# Fitting a nanobody to ribosome-binding factor A

The surface this nanobody covers is an exposed stretch of beta sheet and the helices beside it. It offers backbone groups for hydrogen bonding, some nonpolar patches and side chains of both charges. It belongs to ribosome-binding factor A from a Bryobacterales bacterium.

Target sequence: MDVRRSARVAEAIRDELTELIGFELTDPRLKGVSVSRVEVSPDMRHASVLMVVPGSEAEQKTALNALDHAAPHLRHQLATRLDLRRTPELGFAIERWEEAPERVQILLQRAKKTRGRG

Starting nanobody: QVQLQESGGGLVQAGGSLRLSCAASGRTFSLLAMGWFRQAPGKEREFVAAIIWSDGITKYVDSVKGRFTISRDNSKNTVYLEMNSLKPEDTAVYYCGAFRILSDSRDDPSSVDYWGQGTQVTVSS

Residues are numbered sequentially along each chain, with no antibody numbering scheme. Every structure and binding outcome here is computed, and none has been checked by experiment.

At the start, the binder's CDR1 loop lies along target residues E89 to A93, while its CDR3 loop pairs with the backbone of target I94 and reaches the helix bearing K61, L64 and D68. Each round mutates the working design, meaning the best so far, and is judged against it.

1. We begin with R100F and S103R, both in CDR3. Binder R100 rests against target L64, forms a salt bridge with D68 and hydrogen-bonds to the backbone of F92 and I94, while binder S103 only grazes target R96. Is the mutant predicted to bind more or less avidly? Less avidly, it seems, so we keep the starting design. F100 retains only the backbone bond to target I94. The new arginine meets target R96 and pairs with E57, but sits near the positive K61, and binder S30 gains contacts with target S48 and F92. Losing the side-chain interactions of R100 is a plausible cause, though the two mutations cannot be separated.

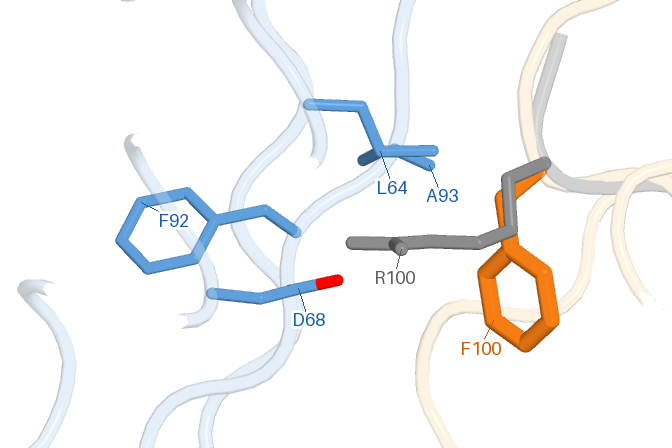
R100F beside target L64, D68, F92 and A93, with the old side chain gray, the new one orange and target residues blue. Each close-up shows one of several predicted models, with close polar atoms joined by dashes; the text counts only contacts that most of the models share.

2. Binder S30, in CDR1, sits against target G91. Is S30D bad news for binding? Yes, predicted binding suffers, and serine stays. The aspartate still touches target G91, so the contacts do not explain the loss. One possibility is the cost of bringing a charge to the interface without a partner.

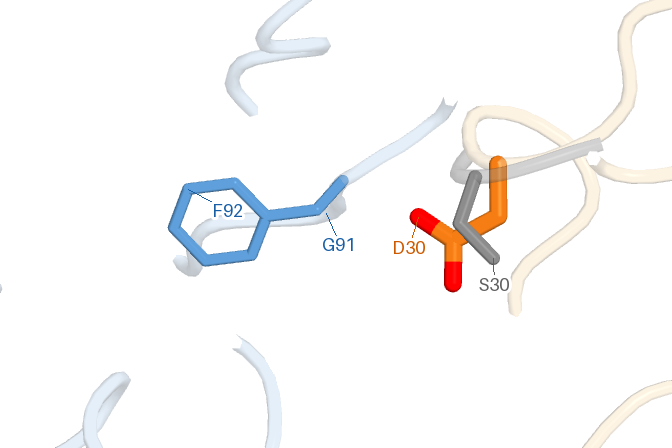
S30D with target G91 and F92.

3. In CDR3, binder L102 makes a backbone hydrogen bond with target I94. Would L102Y be a gain or a loss for binding? A large predicted gain, and it enters the working design. Tyrosine keeps the backbone bond and lies against target R96. The binder also shifts its pose, and its L32 leaves target A93. The aromatic ring probably offers the long arginine side chain a broader surface than leucine could, although the repositioning may contribute too.

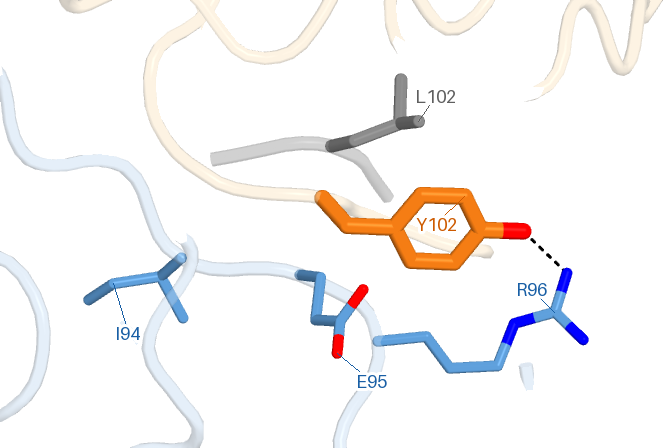
L102Y with target I94, E95 and R96.

4. Return to binder S30, still against target G91, and remove its side chain. Is complex formation favoured or disfavoured by S30G? Disfavoured, in the prediction, so the mutation is dropped. Glycine only brushes target G91, F92 and A93, and over in CDR3, binder Y102 loses its backbone bond to target I94. Serine may help seat CDR1 in a way that neither flexible glycine nor charged aspartate matches.

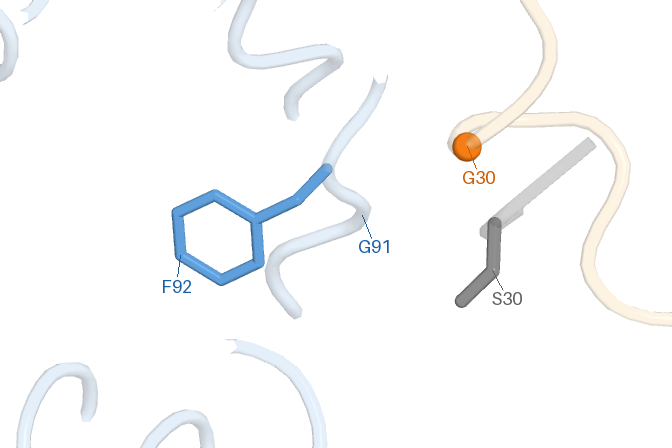
S30G with target G91 and F92.

5. Binder L32, in CDR1, now leans on target E95. Would L32Y help or hurt the interaction? It is predicted to hurt badly, and the working design stands. No reliable pose emerges, so we have no new contacts to read. A reasonable guess is that the ring is too bulky for the space beside the target strand.

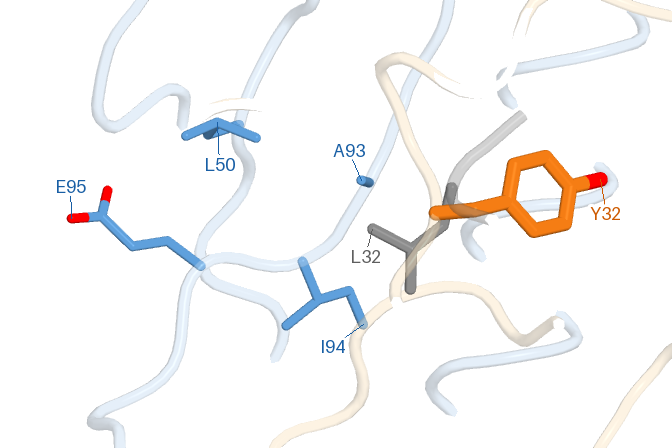
L32Y with target L50, A93, I94 and E95.

6. Suppose that same leucine, against target E95, becomes the shorter, branched valine. Is binding up, down or flat after L32V? About flat, as computed, so leucine remains. Valine touches target L50 instead, and binder F29 picks up contact with target S48. This looks like an even trade, suggesting that the leucine's contact with E95 is dispensable.

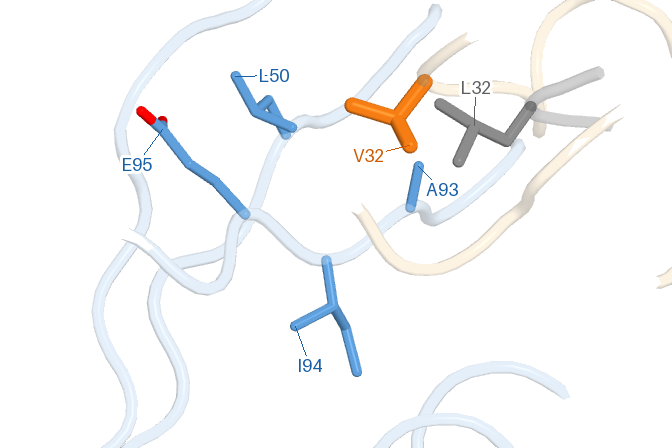
L32V with target L50, A93, I94 and E95.

7. Binder F29, in CDR1, nestles among target H46, E89, L90 and G91, and its backbone hydrogen-bonds to target S48. After F29S, should we expect more or less avid binding? Less avid, by the prediction, and phenylalanine is kept. Serine preserves the hydrogen bond and touches S48, but gives up the patch the ring covered. Elsewhere, binder D113 gains a salt bridge with target K61, while binder D55 approaches the like-charged target E99. The lost aromatic packing is the likeliest explanation.

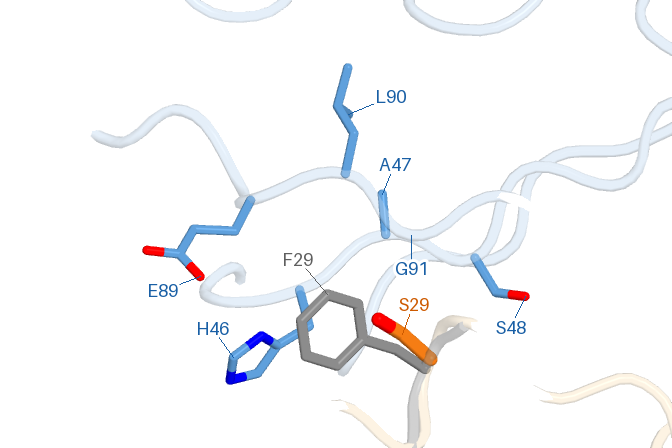
F29S with target H46, A47, S48, E89, L90 and G91.

8. Now take Y102L together with S110D, both in CDR3. Binder Y102 bonds to the backbone of target I94 and lies against R96, while binder S110 scarcely reaches target K61. Is this pair bad news for binding? Yes, predicted binding suffers greatly, and neither is kept. The backbone bond survives, but the packing against R96 goes, and D110 makes no more of K61 than serine did. The pose shifts, binder L32 returns to target A93, and binder D104 loses a salt bridge with target R96. Since round 3 compared leucine and tyrosine alone, the reversal could account for the loss, leaving the effect of S110D unknown.

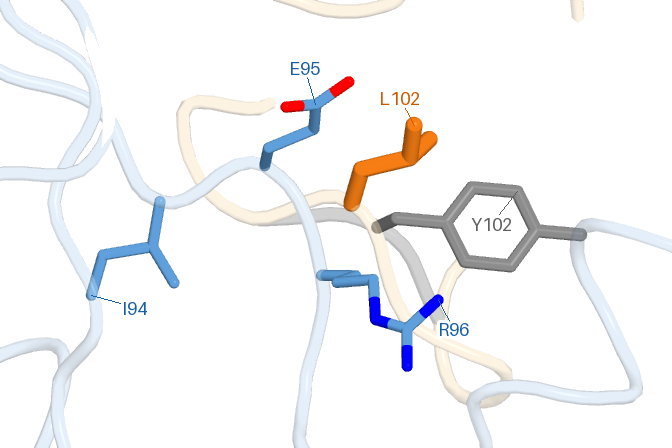
Y102L with target I94, E95 and R96, the old binder laid onto the new pose.

9. Binder L32 still rests on target E95, and L32A cuts it back to a methyl group. Would that be a gain or a loss? A gain in predicted binding, and A32 joins Y102 in the working design. Alanine only skims target A93 and I94, so no new interaction explains the improvement. With tyrosine much worse and valine neutral, we can infer that a very small residue lets the loop settle with less crowding.

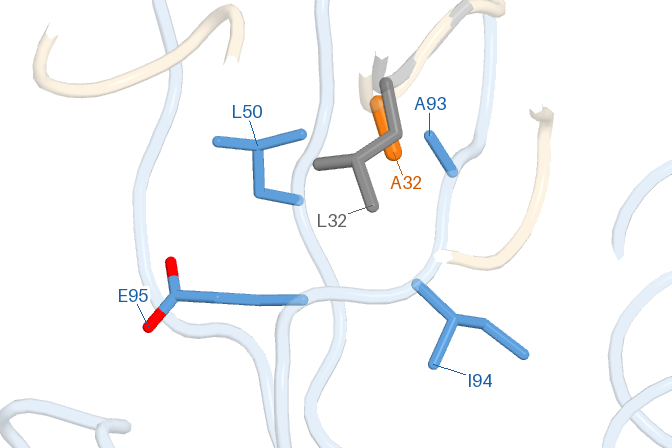
L32A with target L50, A93, I94 and E95.

10. Consider I101K with D104T in CDR3. Binder I101 is tucked among target Q60, K61, L64 and I94, and binder D104 forms a salt bridge with target R96. Is complex formation favoured or disfavoured by the pair? Strongly disfavoured, the prediction says, and both are discarded. The mutant cannot be placed on the target with confidence. Lysine would put a positive charge into a partly nonpolar site beside target K61, and threonine would give up the salt bridge. Either or both could be responsible.

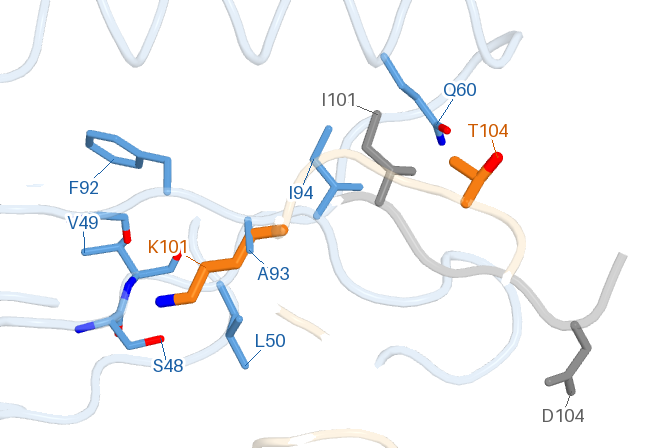
I101K and D104T, the variant laid onto the earlier design's pose, with target residues including L50, Q60, F92 and I94.

11. Over in CDR2, binder I52 touches target R96. Would I52L help or hurt the interaction? Neither, really: modelled binding is about the same, and the working design is unchanged. Leucine contacts target E95 and W97 instead, and binder F29 adds contact with target S48. These equally sized nonpolar side chains apparently exchange one modest patch for another.

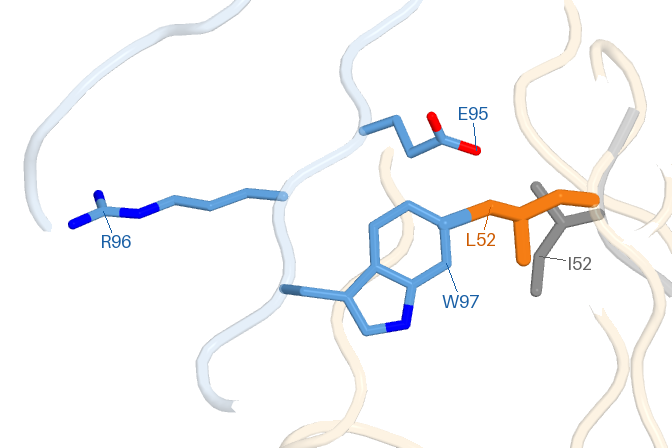
I52L with target E95, R96 and W97.

12. Next come I52S and S103E together. Binder I52 lies against target R96, and binder S103 has only glancing contact with target R96 and E98. Does binding go up, down or stay flat? Up, as computed, and both mutations are carried forward. S52 hydrogen-bonds to target E95 and touches W97, while E103 lies along target R96 and forms a salt bridge with it. Binder Y102 now meets target W97, and binder D104 gains hydrogen bonds to the backbone of target R96 and E98. A hydroxyl facing an acid and an acid facing an arginine both make chemical sense, but we cannot credit either mutation alone.

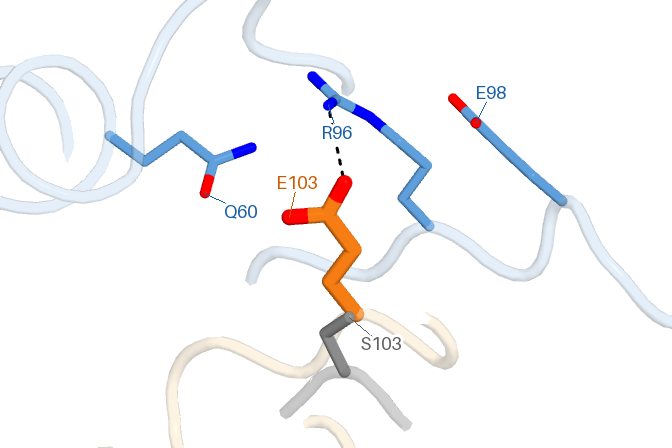
S103E with target Q60, R96 and E98.

13. Binder A32 lightly brushes target A93, I94 and E95. After A32W, does the nanobody bind more or less avidly? Far less avidly, according to the prediction, so alanine stays. For all its size, tryptophan hardly engages target A93 and E95. Binder F29 loses its hydrogen bond to target S48 and its contact with E89, and binder S30 leaves target G91. Binder S30 and L31 engage target S48 instead. The bulky ring seems to displace CDR1, which would fit the result with tyrosine here.

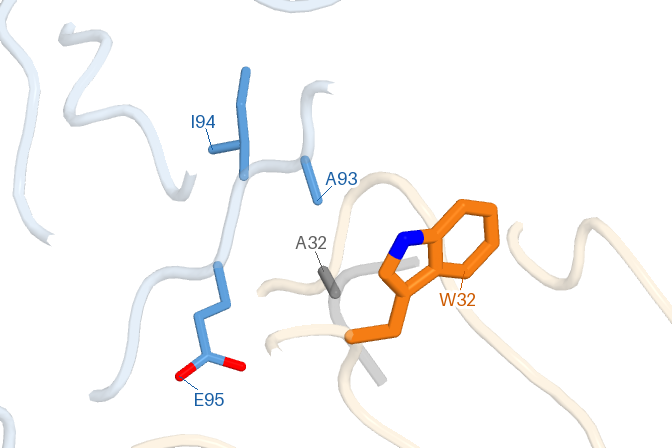
A32W with target A93, I94 and E95.

14. Binder R27, in CDR1, forms a salt bridge with target E89. Is R27L bad news for binding? Yes, binding is expected to weaken, and arginine is retained. Leucine finds no lasting contact with the target, and binder S111 loses its hydrogen bond to target E57. A shorter, uncharged side chain presumably has little to offer the glutamate that arginine reached.

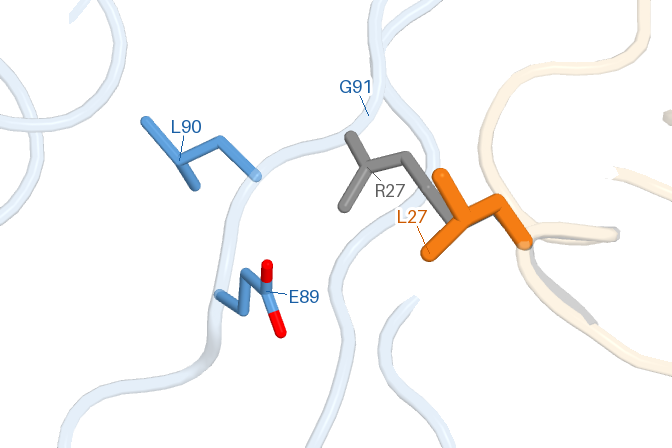
R27L with target E89, L90 and G91.

15. Binder Y102 now pairs with the backbone of target I94 and R96 and rests against W97. Would Y102I be a gain or a loss? A predicted loss, and we keep tyrosine. Isoleucine preserves the backbone bonds but touches target E95 in place of W97. The pose shifts, binder S52 loses its bond to target E95, and binder S52 and I57 both part from target W97. As with leucine, an aliphatic side chain seems unable to support the arrangement that the aromatic ring does.

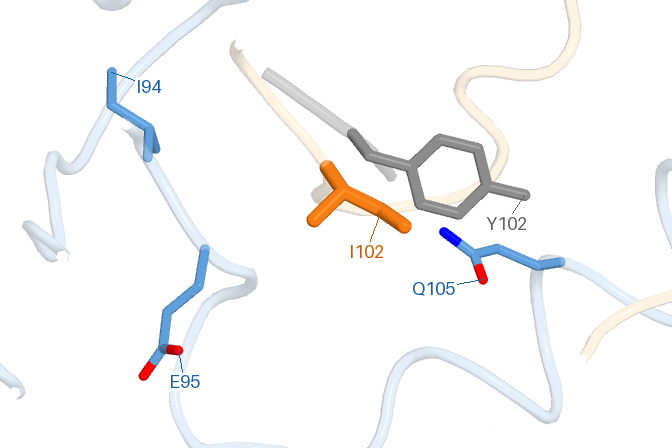
Y102I with target I94, E95 and Q105, the old binder laid onto the new pose.

The best design overall is the one from round 12, carrying L32A, I52S, L102Y and S103E. It is predicted to bind far better than the starting nanobody, and its interface is modelled with confidence.

Final sequence: QVQLQESGGGLVQAGGSLRLSCAASGRTFSLAAMGWFRQAPGKEREFVAAISWSDGITKYVDSVKGRFTISRDNSKNTVYLEMNSLKPEDTAVYYCGAFRIYEDSRDDPSSVDYWGQGTQVTVSS

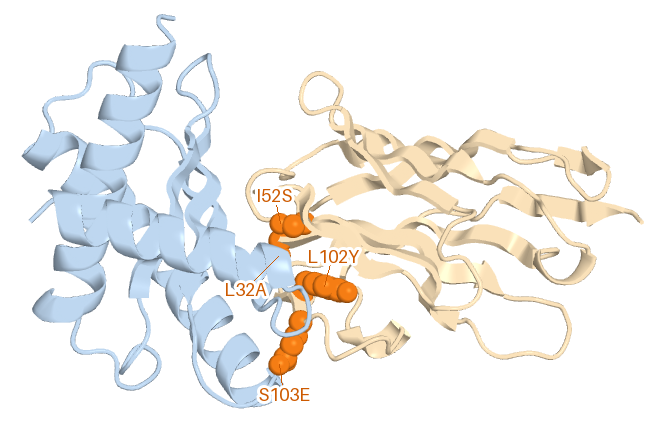
The whole final complex, with the target pale blue, the binder pale orange and the side chains that differ from the start as orange spheres.

So what does this target want from a binder? The predictions favour a CDR3 whose backbone pairs with the target strand at I94 and R96, with tyrosine at binder position 102 lying against target R96 or W97. Beside it, they favour keeping binder R100 opposite target D68, nonpolar I101 against target L64 and I94, and D104 along target R96 to E99, although these three were changed only in paired mutations. A small polar residue at binder position 52, facing target E95, and an acid at 103, facing target R96, are favoured as a combination.

In CDR1, the predictions favour arginine at 27 for target E89, an aromatic ring at 29 for the patch around target H46 and L90, serine at 30 and a side chain as small as alanine at 32. They argue against large rings at 32, aspartate or glycine at 30, leucine or isoleucine at 102, and giving up the established salt bridges.